A methionine on one of the target's helices marks the center of this binding site, with a proline, a histidine and a leucine nearby and positively charged side chains around them. The target is a putative HTH-type transcriptional regulator from Actinomycetes, possibly a single domain of it, and the binder is a 73-residue minibinder. All structures and binding effects here are model predictions, and experiments might show something different.

Target sequence: MAEEQAPEPTGDKLLKVLTALGNPHRMRIVAALTVRRNYVSALAREIGMGRPLLHMHLKLLEGAGLVVGSLEVADDGKTVKYFEMAPFRYELTPEAIHEAVRTLTDTREGRAKADGAKDTTDAADATDTTDTTKEESK

Starting binder: SPLEGYYLFIVLYNPEYDDAPVYEFDFRDGIAKIYFNDEEIATVSSEEAIKRAERVLEENKGKYEIFIFLEQQ

Predicted structure:
Amino acid sequence: MAEEQAPEPTGDKLLKVLTALGNPHRMRIVAALTVRRNYVSALAREIGMGRPLLHMHLKLLEGAGLVVGSLEVADDGKTVKYFEMAPFRYELTPEAIHEAVRTLTDTREGRAKADGAKDTTDAADATDTTDTTKEESK
Amino acid sequence: SPLEGYYLFIVLYNPEYDDAPVYEFDFRDGIAKIYFNDEEIATVSSEEAIKRAERVLEENKGKYEIFIFLEQQ
Repeated sequence: MAEEQAPEPTGDKLLKVLTALGNPHRMRIVAALTVRRNYVSALAREIGMGRPLLHMHLKLLEGAGLVVGSLEVADDGKTVKYFEMAPFRYELTPEAIHEAVRTLTDTREGRAKADGAKDTTDAADATDTTDTTKEESK
Repeated sequence: SPLEGYYLFIVLYNPEYDDAPVYEFDFRDGIAKIYFNDEEIATVSSEEAIKRAERVLEENKGKYEIFIFLEQQ
């Protein structure tokens, strides 16, 4: 039974995915999460990366749709943030690139001032590990 | 302070580099210890630390891709 091919990505989507994967740290993060889902502090220890830098790379991967974060309650009642791979498959061929360019709207030019590429959005600041509430005051 | 008992991290990312400067704000007991790249640079009230964090964001806007994270202690 033939599997149905996923629709081809837009040029902008493809560029975002390639940009997110074009970093050795993020490739190693993907490799680790492919083996198993994990929470941030454990993943940081596994790959030897500080937690703030890992959070940043995870947000870049999440923004490209490559990983999914979720908040879960551990057995001790604390909230932890887990990440896991989102399914993806991209074929990188000259033909795919030729097609993707037709819908590419990103106009990255040199890094001159006022180019649109440097006004990237801040990553969301969402809490990454623990509960978002309340047990206030003692 | 709503940040009591949390670490606040500000990561200043430039995609041309693999490392990024990191500010850490350790909020506890009404004060915050502030670290830059793991070195303590100040201890101030929580209110002053929040103002400092806002200043870091404003001064680096447009120069970096900025990531902000909270972690419960």

The binder meets the site with its strands. On strand 1, Phe9 rests on target Pro52, Val11 touches Pro52 and Met56, and Tyr13 lies against Met56 and Leu60 while hydrogen bonding to Arg26. On strand 2, Asp18 hydrogen bonds to target Asn23, and Val22 meets Pro52. On strand 5, Phe67 and Phe69 share target Met56 and Lys59, while Glu71 forms a salt bridge with Arg51 and a hydrogen bond with His55.

Each trial makes substitutions in the template, the best design so far, and is judged against it.

## Trial 1: E65Q

With E65Q, the binder is expected to bind about as tightly as before. Glu65, on strand 5, lies against target Thr120, whereas the neutral Gln65 only grazes Leu60 in a shifted pose. Neither the charge nor the Thr120 contact seems to matter much, and the template is unchanged.

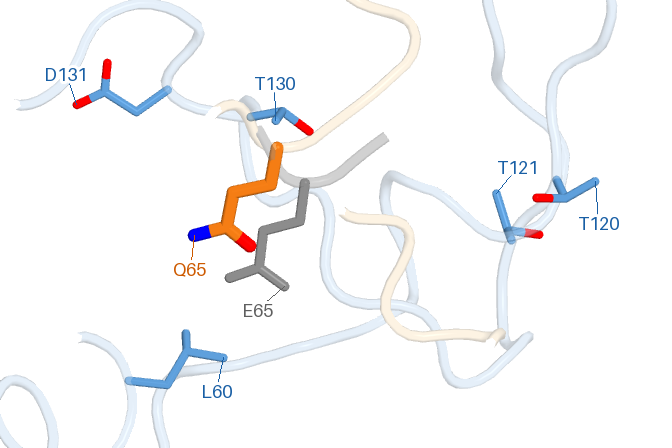
E65Q near target Leu60 and Thr120, with the old side chain in gray, the new one in orange and target residues in blue. Each close-up shows one of several predicted models, with close polar atoms joined by dashes; a bond that most other predictions lack is treated as absent in the text.

## Trial 2: S1D, F9W and V56I

The predicted binding outcome for S1D, F9W and V56I together is a gain over the template. Binder positions 1, in a loop, and 56, in the helix, make no lasting target contact before or after. At position 9, phenylalanine reaches only target Pro52, while the larger tryptophan also covers Arg51 and His55. That broader ring is a plausible source of the gain, although this trial cannot separate the substitutions. All three enter the template.

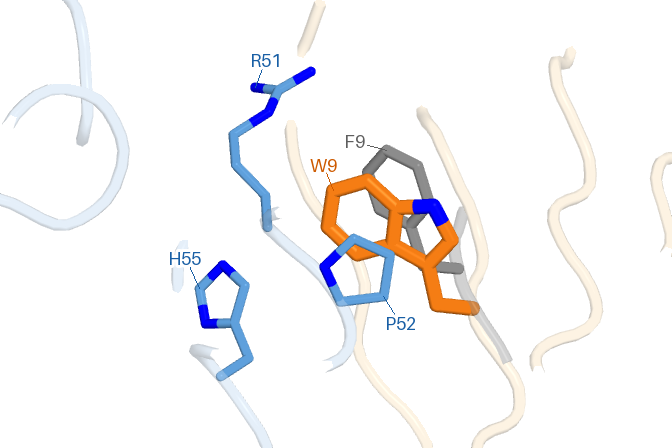
F9W beside target Arg51, Pro52 and His55.

## Trial 3: F67A

For the F67A variant, predicted affinity falls sharply. Binder Phe67 covers target Met56, Leu60 and Lys59, whose long side chain offers nonpolar surface too. With alanine, the binder can no longer be placed reliably on the target. A methyl group is probably too small to fill this space, and Phe67 stays.

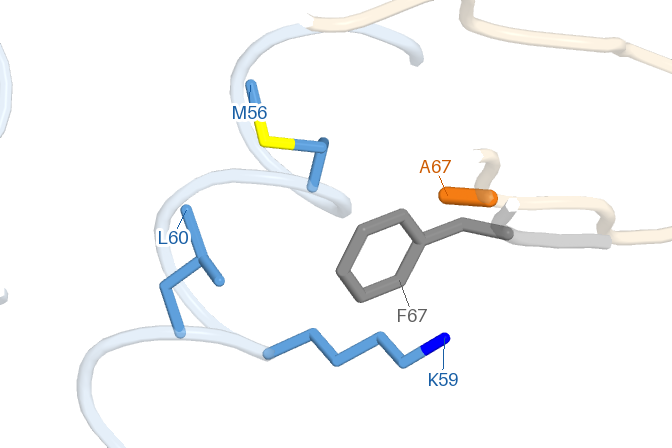
F67A with target Met56, Lys59 and Leu60.

## Trial 4: W9F, I66V and F67H

Once W9F, I66V and F67H are in the sequence, affinity is predicted to be lower. Phe9 retreats to target Pro52 alone. His67 keeps Met56 and Lys59 and adds a hydrogen bond to the lysine, but gives up Leu60. Position 66 has no stable contact either way, and binder Glu71 gains packing against Arg51. The new contacts apparently fail to make up for the lost ones, though no single substitution can be blamed. None is kept.

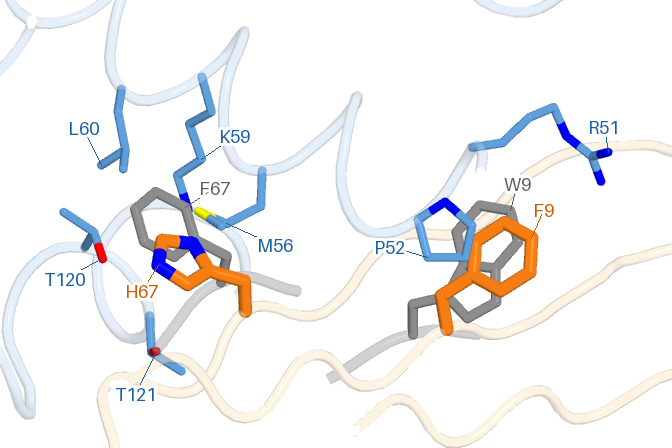
F67H and W9F among target Arg51, Pro52, Met56, Lys59 and Leu60.

## Trial 5: Q72E

With Q72E, the binder is expected to hold on about as well as the template. This strand 5 position stays clear of the target with either side chain. The pose shifts and neighboring Glu71 loses its hydrogen bond to target His55, suggesting that this bond is not essential. Gln72 remains.

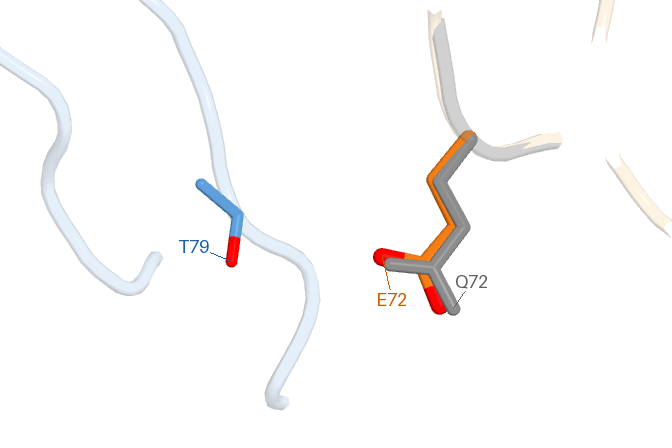
Q72E near target Thr79, with the old binder laid onto the new pose.

## Trial 6: K63I

For K63I, the modelled binding outcome is a wash. Neither lysine nor isoleucine at this binder loop position settles against the target, so the added hydrophobic surface has no evident partner there. The template keeps Lys63.

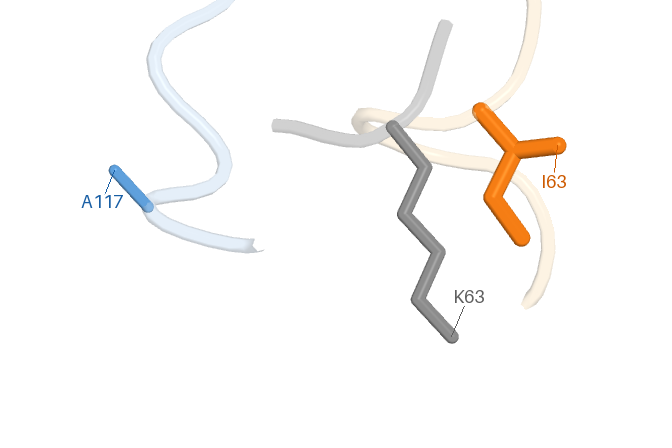
K63I near target Ala117.

## Trial 7: V11L, Y64F and F69H

For the variant carrying V11L, Y64F and F69H, computed affinity drops steeply. Leu11 adds target Leu53 to valine's contacts with Pro52 and Met56, while loop position 64 remains out of contact. His69 keeps target His55 but trades Met56 and Lys59 for Pro52.

Elsewhere, binder Asp18 gains packing on Asn23 and a salt bridge with Arg26, but Trp9 leaves Arg51 and Glu71 loses its bond to His55. Withdrawing a nonpolar ring from Met56 could be costly, as could crowding by the larger leucine. The trial cannot tell these apart, and all three substitutions are dropped.

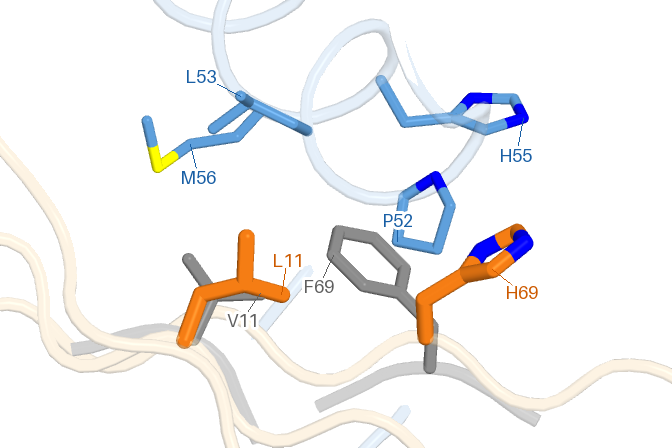
F69H and V11L with target Pro52, Leu53, His55 and Met56, the old binder laid onto the new pose.

## Trial 8: E16D

Once E16D is in place, predicted affinity is essentially unchanged. Binder Glu16, in a loop, just brushes target Arg111, and the shorter aspartate has no regular partner. So faint a contact seems to contribute little. The template stands.

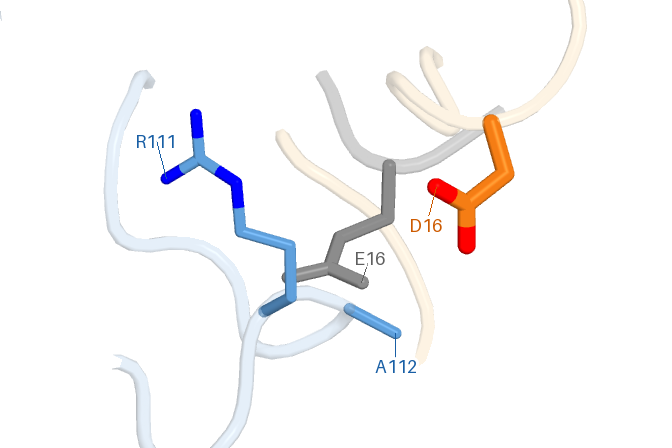
E16D near target Arg111 and Ala112.

## Trial 9: E24K

With E24K, the binder is expected to bind far less tightly. Neither side chain at this strand 2 position has a persistent target contact, so direct interactions do not explain the result. As the pose shifts, however, binder Trp9 loses Arg51 and His55, and Glu71 loses its bond to His55. Reversing the charge may be unfavorable near a site rich in arginine and lysine. Glu24 is retained.

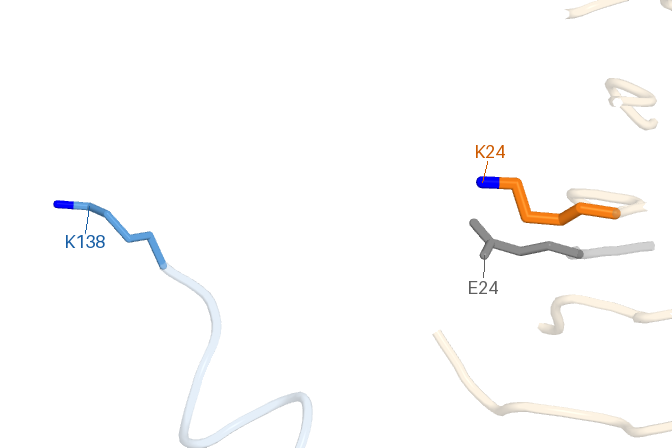
E24K near target Lys138.

## Trial 10: Y13D

Measured against the template's prediction, the computed binding outcome for Y13D is a heavy loss. Binder Tyr13 lays its ring on target Met56 and Leu60 and hydrogen bonds to Arg26. Asp13 does none of this, instead pairing with Arg51 in a different pose. A small, charged side chain likely cannot replace the ring on this nonpolar patch, even when it finds a salt bridge. Tyr13 stays.

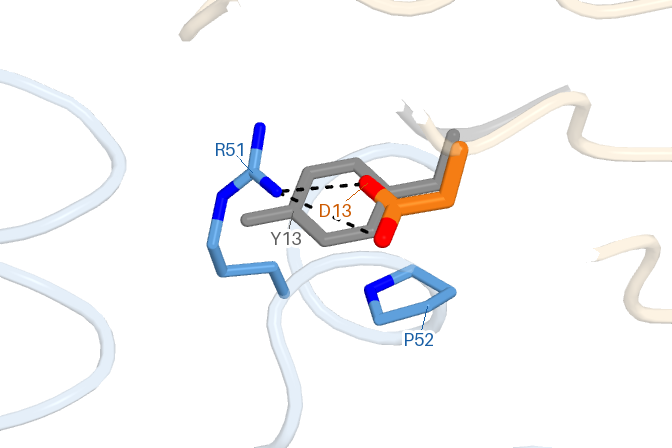
Y13D with target Arg51 and Pro52, the old binder laid onto the new pose.

## Trial 11: E65P

For the E65P variant, modelled affinity falls. In the current template, Glu65 only skims target Leu60 and Lys118. Proline loses even that, and binder Glu71 loses its bond to His55. Since glutamine is tolerated here, the likelier cause is the backbone: proline lacks an amide hydrogen and may distort strand 5. It is not adopted.

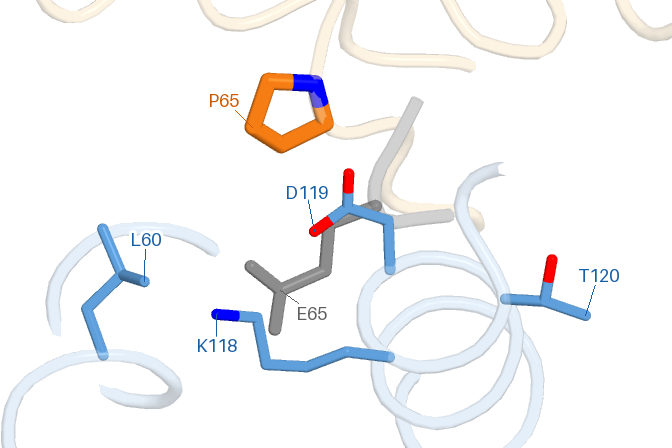
E65P near target Leu60, Lys118 and Thr120.

## Trial 12: P21N

Once P21N is in the sequence, affinity is expected to be higher. Position 21, on strand 2, has no sustained target contact as either residue, but the pose shifts and nearby binder Asp18 gains a salt bridge with target Arg26. Removing proline's backbone constraint may let this stretch settle more favorably. Asn21 joins the template.

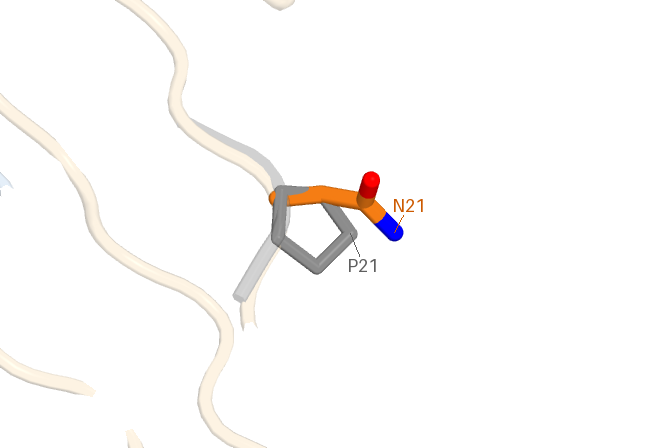
P21N, with the old binder laid onto the new pose and no target residue close enough to be drawn.

## Trial 13: Y13I

With Y13I, the binder is predicted to bind much more weakly. Tyr13 covers target Met56 and Leu60 in the template, while the isoleucine variant yields no trustworthy pose. Taken with Y13D, this suggests that hydrophobicity alone is insufficient and that the position needs the reach or flat face of a ring. The template keeps its tyrosine.

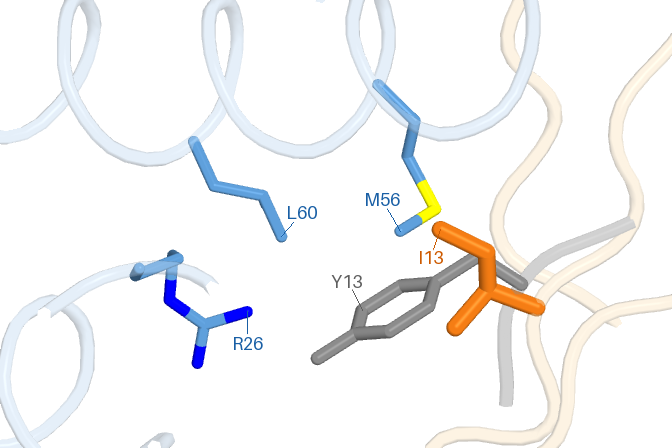
Y13I with target Arg26, Met56 and Leu60, the variant laid onto the earlier design's pose.

## Trial 14: W9F, I66A and F67H

The modelled binding outcome for W9F, I66A and F67H is a large loss. Phe9 gives up target Arg51 and His55, and His67 gives up Leu60, this time without a hydrogen bond to Lys59. Ala66 loses isoleucine's glancing contacts with Ala124 and Thr129, and binder Val22 slips off Leu53. Packing thins in several places at once, so the cost cannot be assigned to one substitution. The template is unchanged.

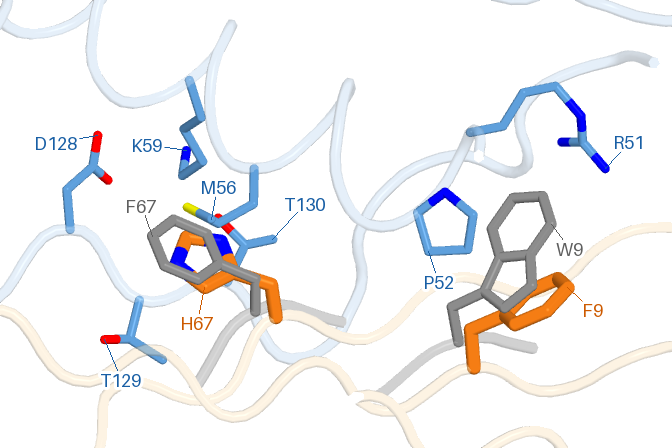
F67H and W9F beside target Arg51, Pro52, Met56 and Lys59.

## Trial 15: W9F

For the variant with W9F alone, predicted affinity falls a long way. Phenylalanine again holds target Pro52 but misses Arg51 and His55. With position 9 now isolated, the result supports the idea that tryptophan's wider ring drives the gain in trial 2 and that its removal contributes to the losses in trials 4 and 14. Trp9 stays.

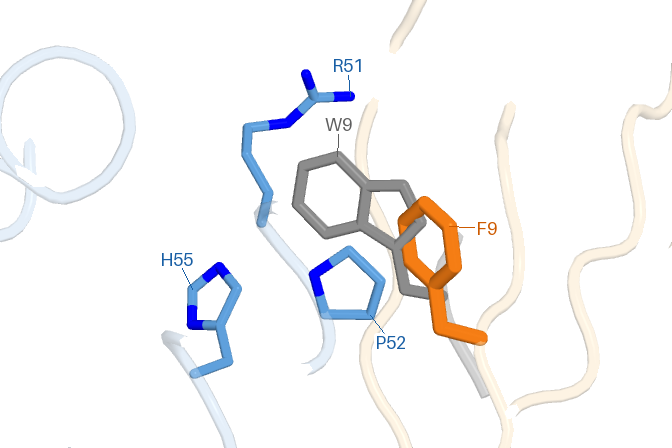
W9F beside target Arg51, Pro52 and His55.

## Trial 16: F69Q

Once F69Q is introduced, computed affinity is lower. Binder Phe69 spans target His55, Met56 and Lys59, but glutamine retains only His55, and Trp9 loses Arg51 as the pose moves. A polar amide seems a poor replacement for a ring lying against methionine. Phe69 is kept.

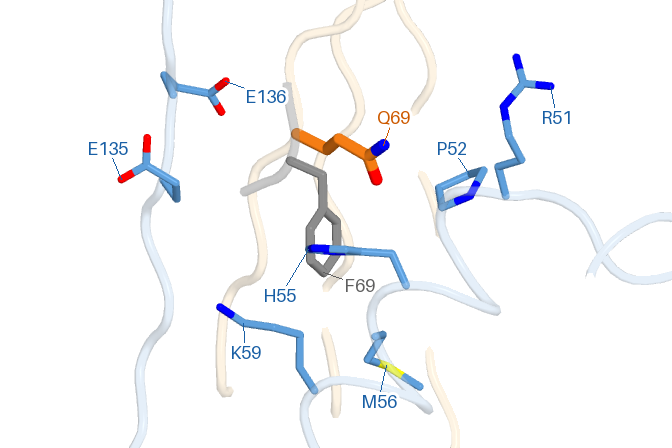
F69Q with target His55, Met56 and Lys59.

## Trial 17: F67M

With F67M, the binder is expected to bind more tightly. Met67 touches target Met56, Lys59 and Leu60 just as phenylalanine does, and binder Val11 loses Pro52, so the contacts alone do not account for the gain. A flexible nonpolar chain may fit this surface better than a rigid ring, while supplying the bulk that alanine lacks. Met67 enters the template.

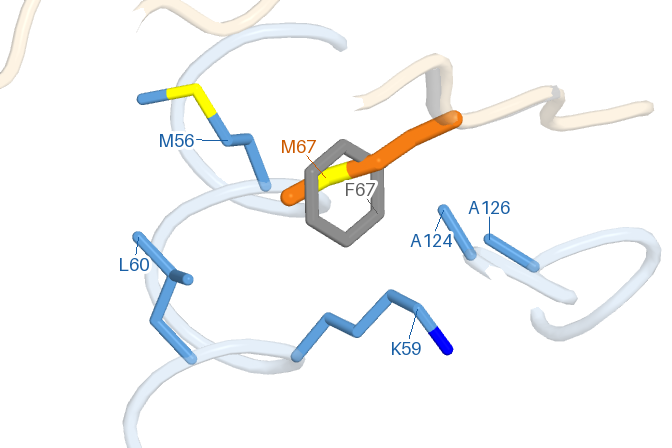
F67M with target Met56, Lys59 and Leu60, the old binder laid onto the new pose.

## Trial 18: F69Y

The predicted binding outcome for F69Y is a severe loss. Tyrosine adds only a hydroxyl, yet it leaves target Met56 and Lys59 and holds just His55. Binder Trp9 also loses His55, and Met67 loses Leu60. Histidine, glutamine and tyrosine at position 69 all come away from Met56, suggesting that polar groups are poorly accommodated there. Phe69 remains.

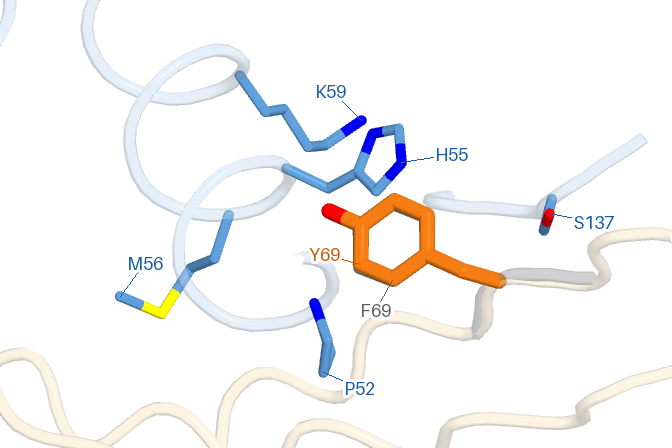
F69Y with target Pro52, His55, Met56 and Lys59, the old binder laid onto the new pose.

## What the target wants from a binder

The best design is the trial 17 variant, which carries S1D, F9W, P21N, V56I and F67M. It is predicted to bind far better than the starting binder, and its interface is modelled with confidence.

Final binder: DPLEGYYLWIVLYNPEYDDANVYEFDFRDGIAKIYFNDEEIATVSSEEAIKRAERILEENKGKYEIMIFLEQQ

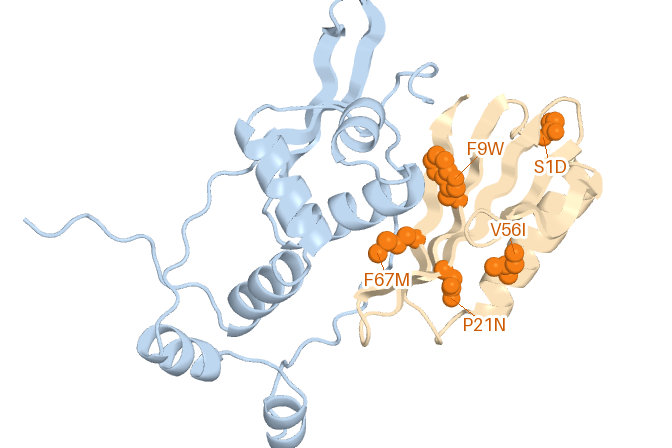
The final complex, with the target in pale blue, the binder in pale orange and side chains that differ from the start as orange spheres.

The predictions favor broad, largely nonpolar coverage of the target surface from Arg51 to Leu60. Binder position 9 does best with tryptophan, spanning Arg51, Pro52 and His55. Around target Met56, the preference is for tyrosine at 13, methionine at 67 and phenylalanine at 69. Binder Val11 and Ala20 add packing on Met56, and Val22 covers Pro52 and Leu53.

At the edges, acidic side chains complement the target's arginines: Asp18 pairs with Arg26 and hydrogen bonds to Asn23, while Glu71 pairs with Arg51 and hydrogen bonds to His55. Neither is substituted, so their value is inferred from the structures. Asparagine is favored over proline at binder position 21, while the substitutions tried at 16, 63 and 72 make little difference.

The predictions argue against shrinking the side chain at binder position 9 or 13, cutting 67 down to alanine, adding polar groups at 69, placing proline at 65, or reversing the charge at 24.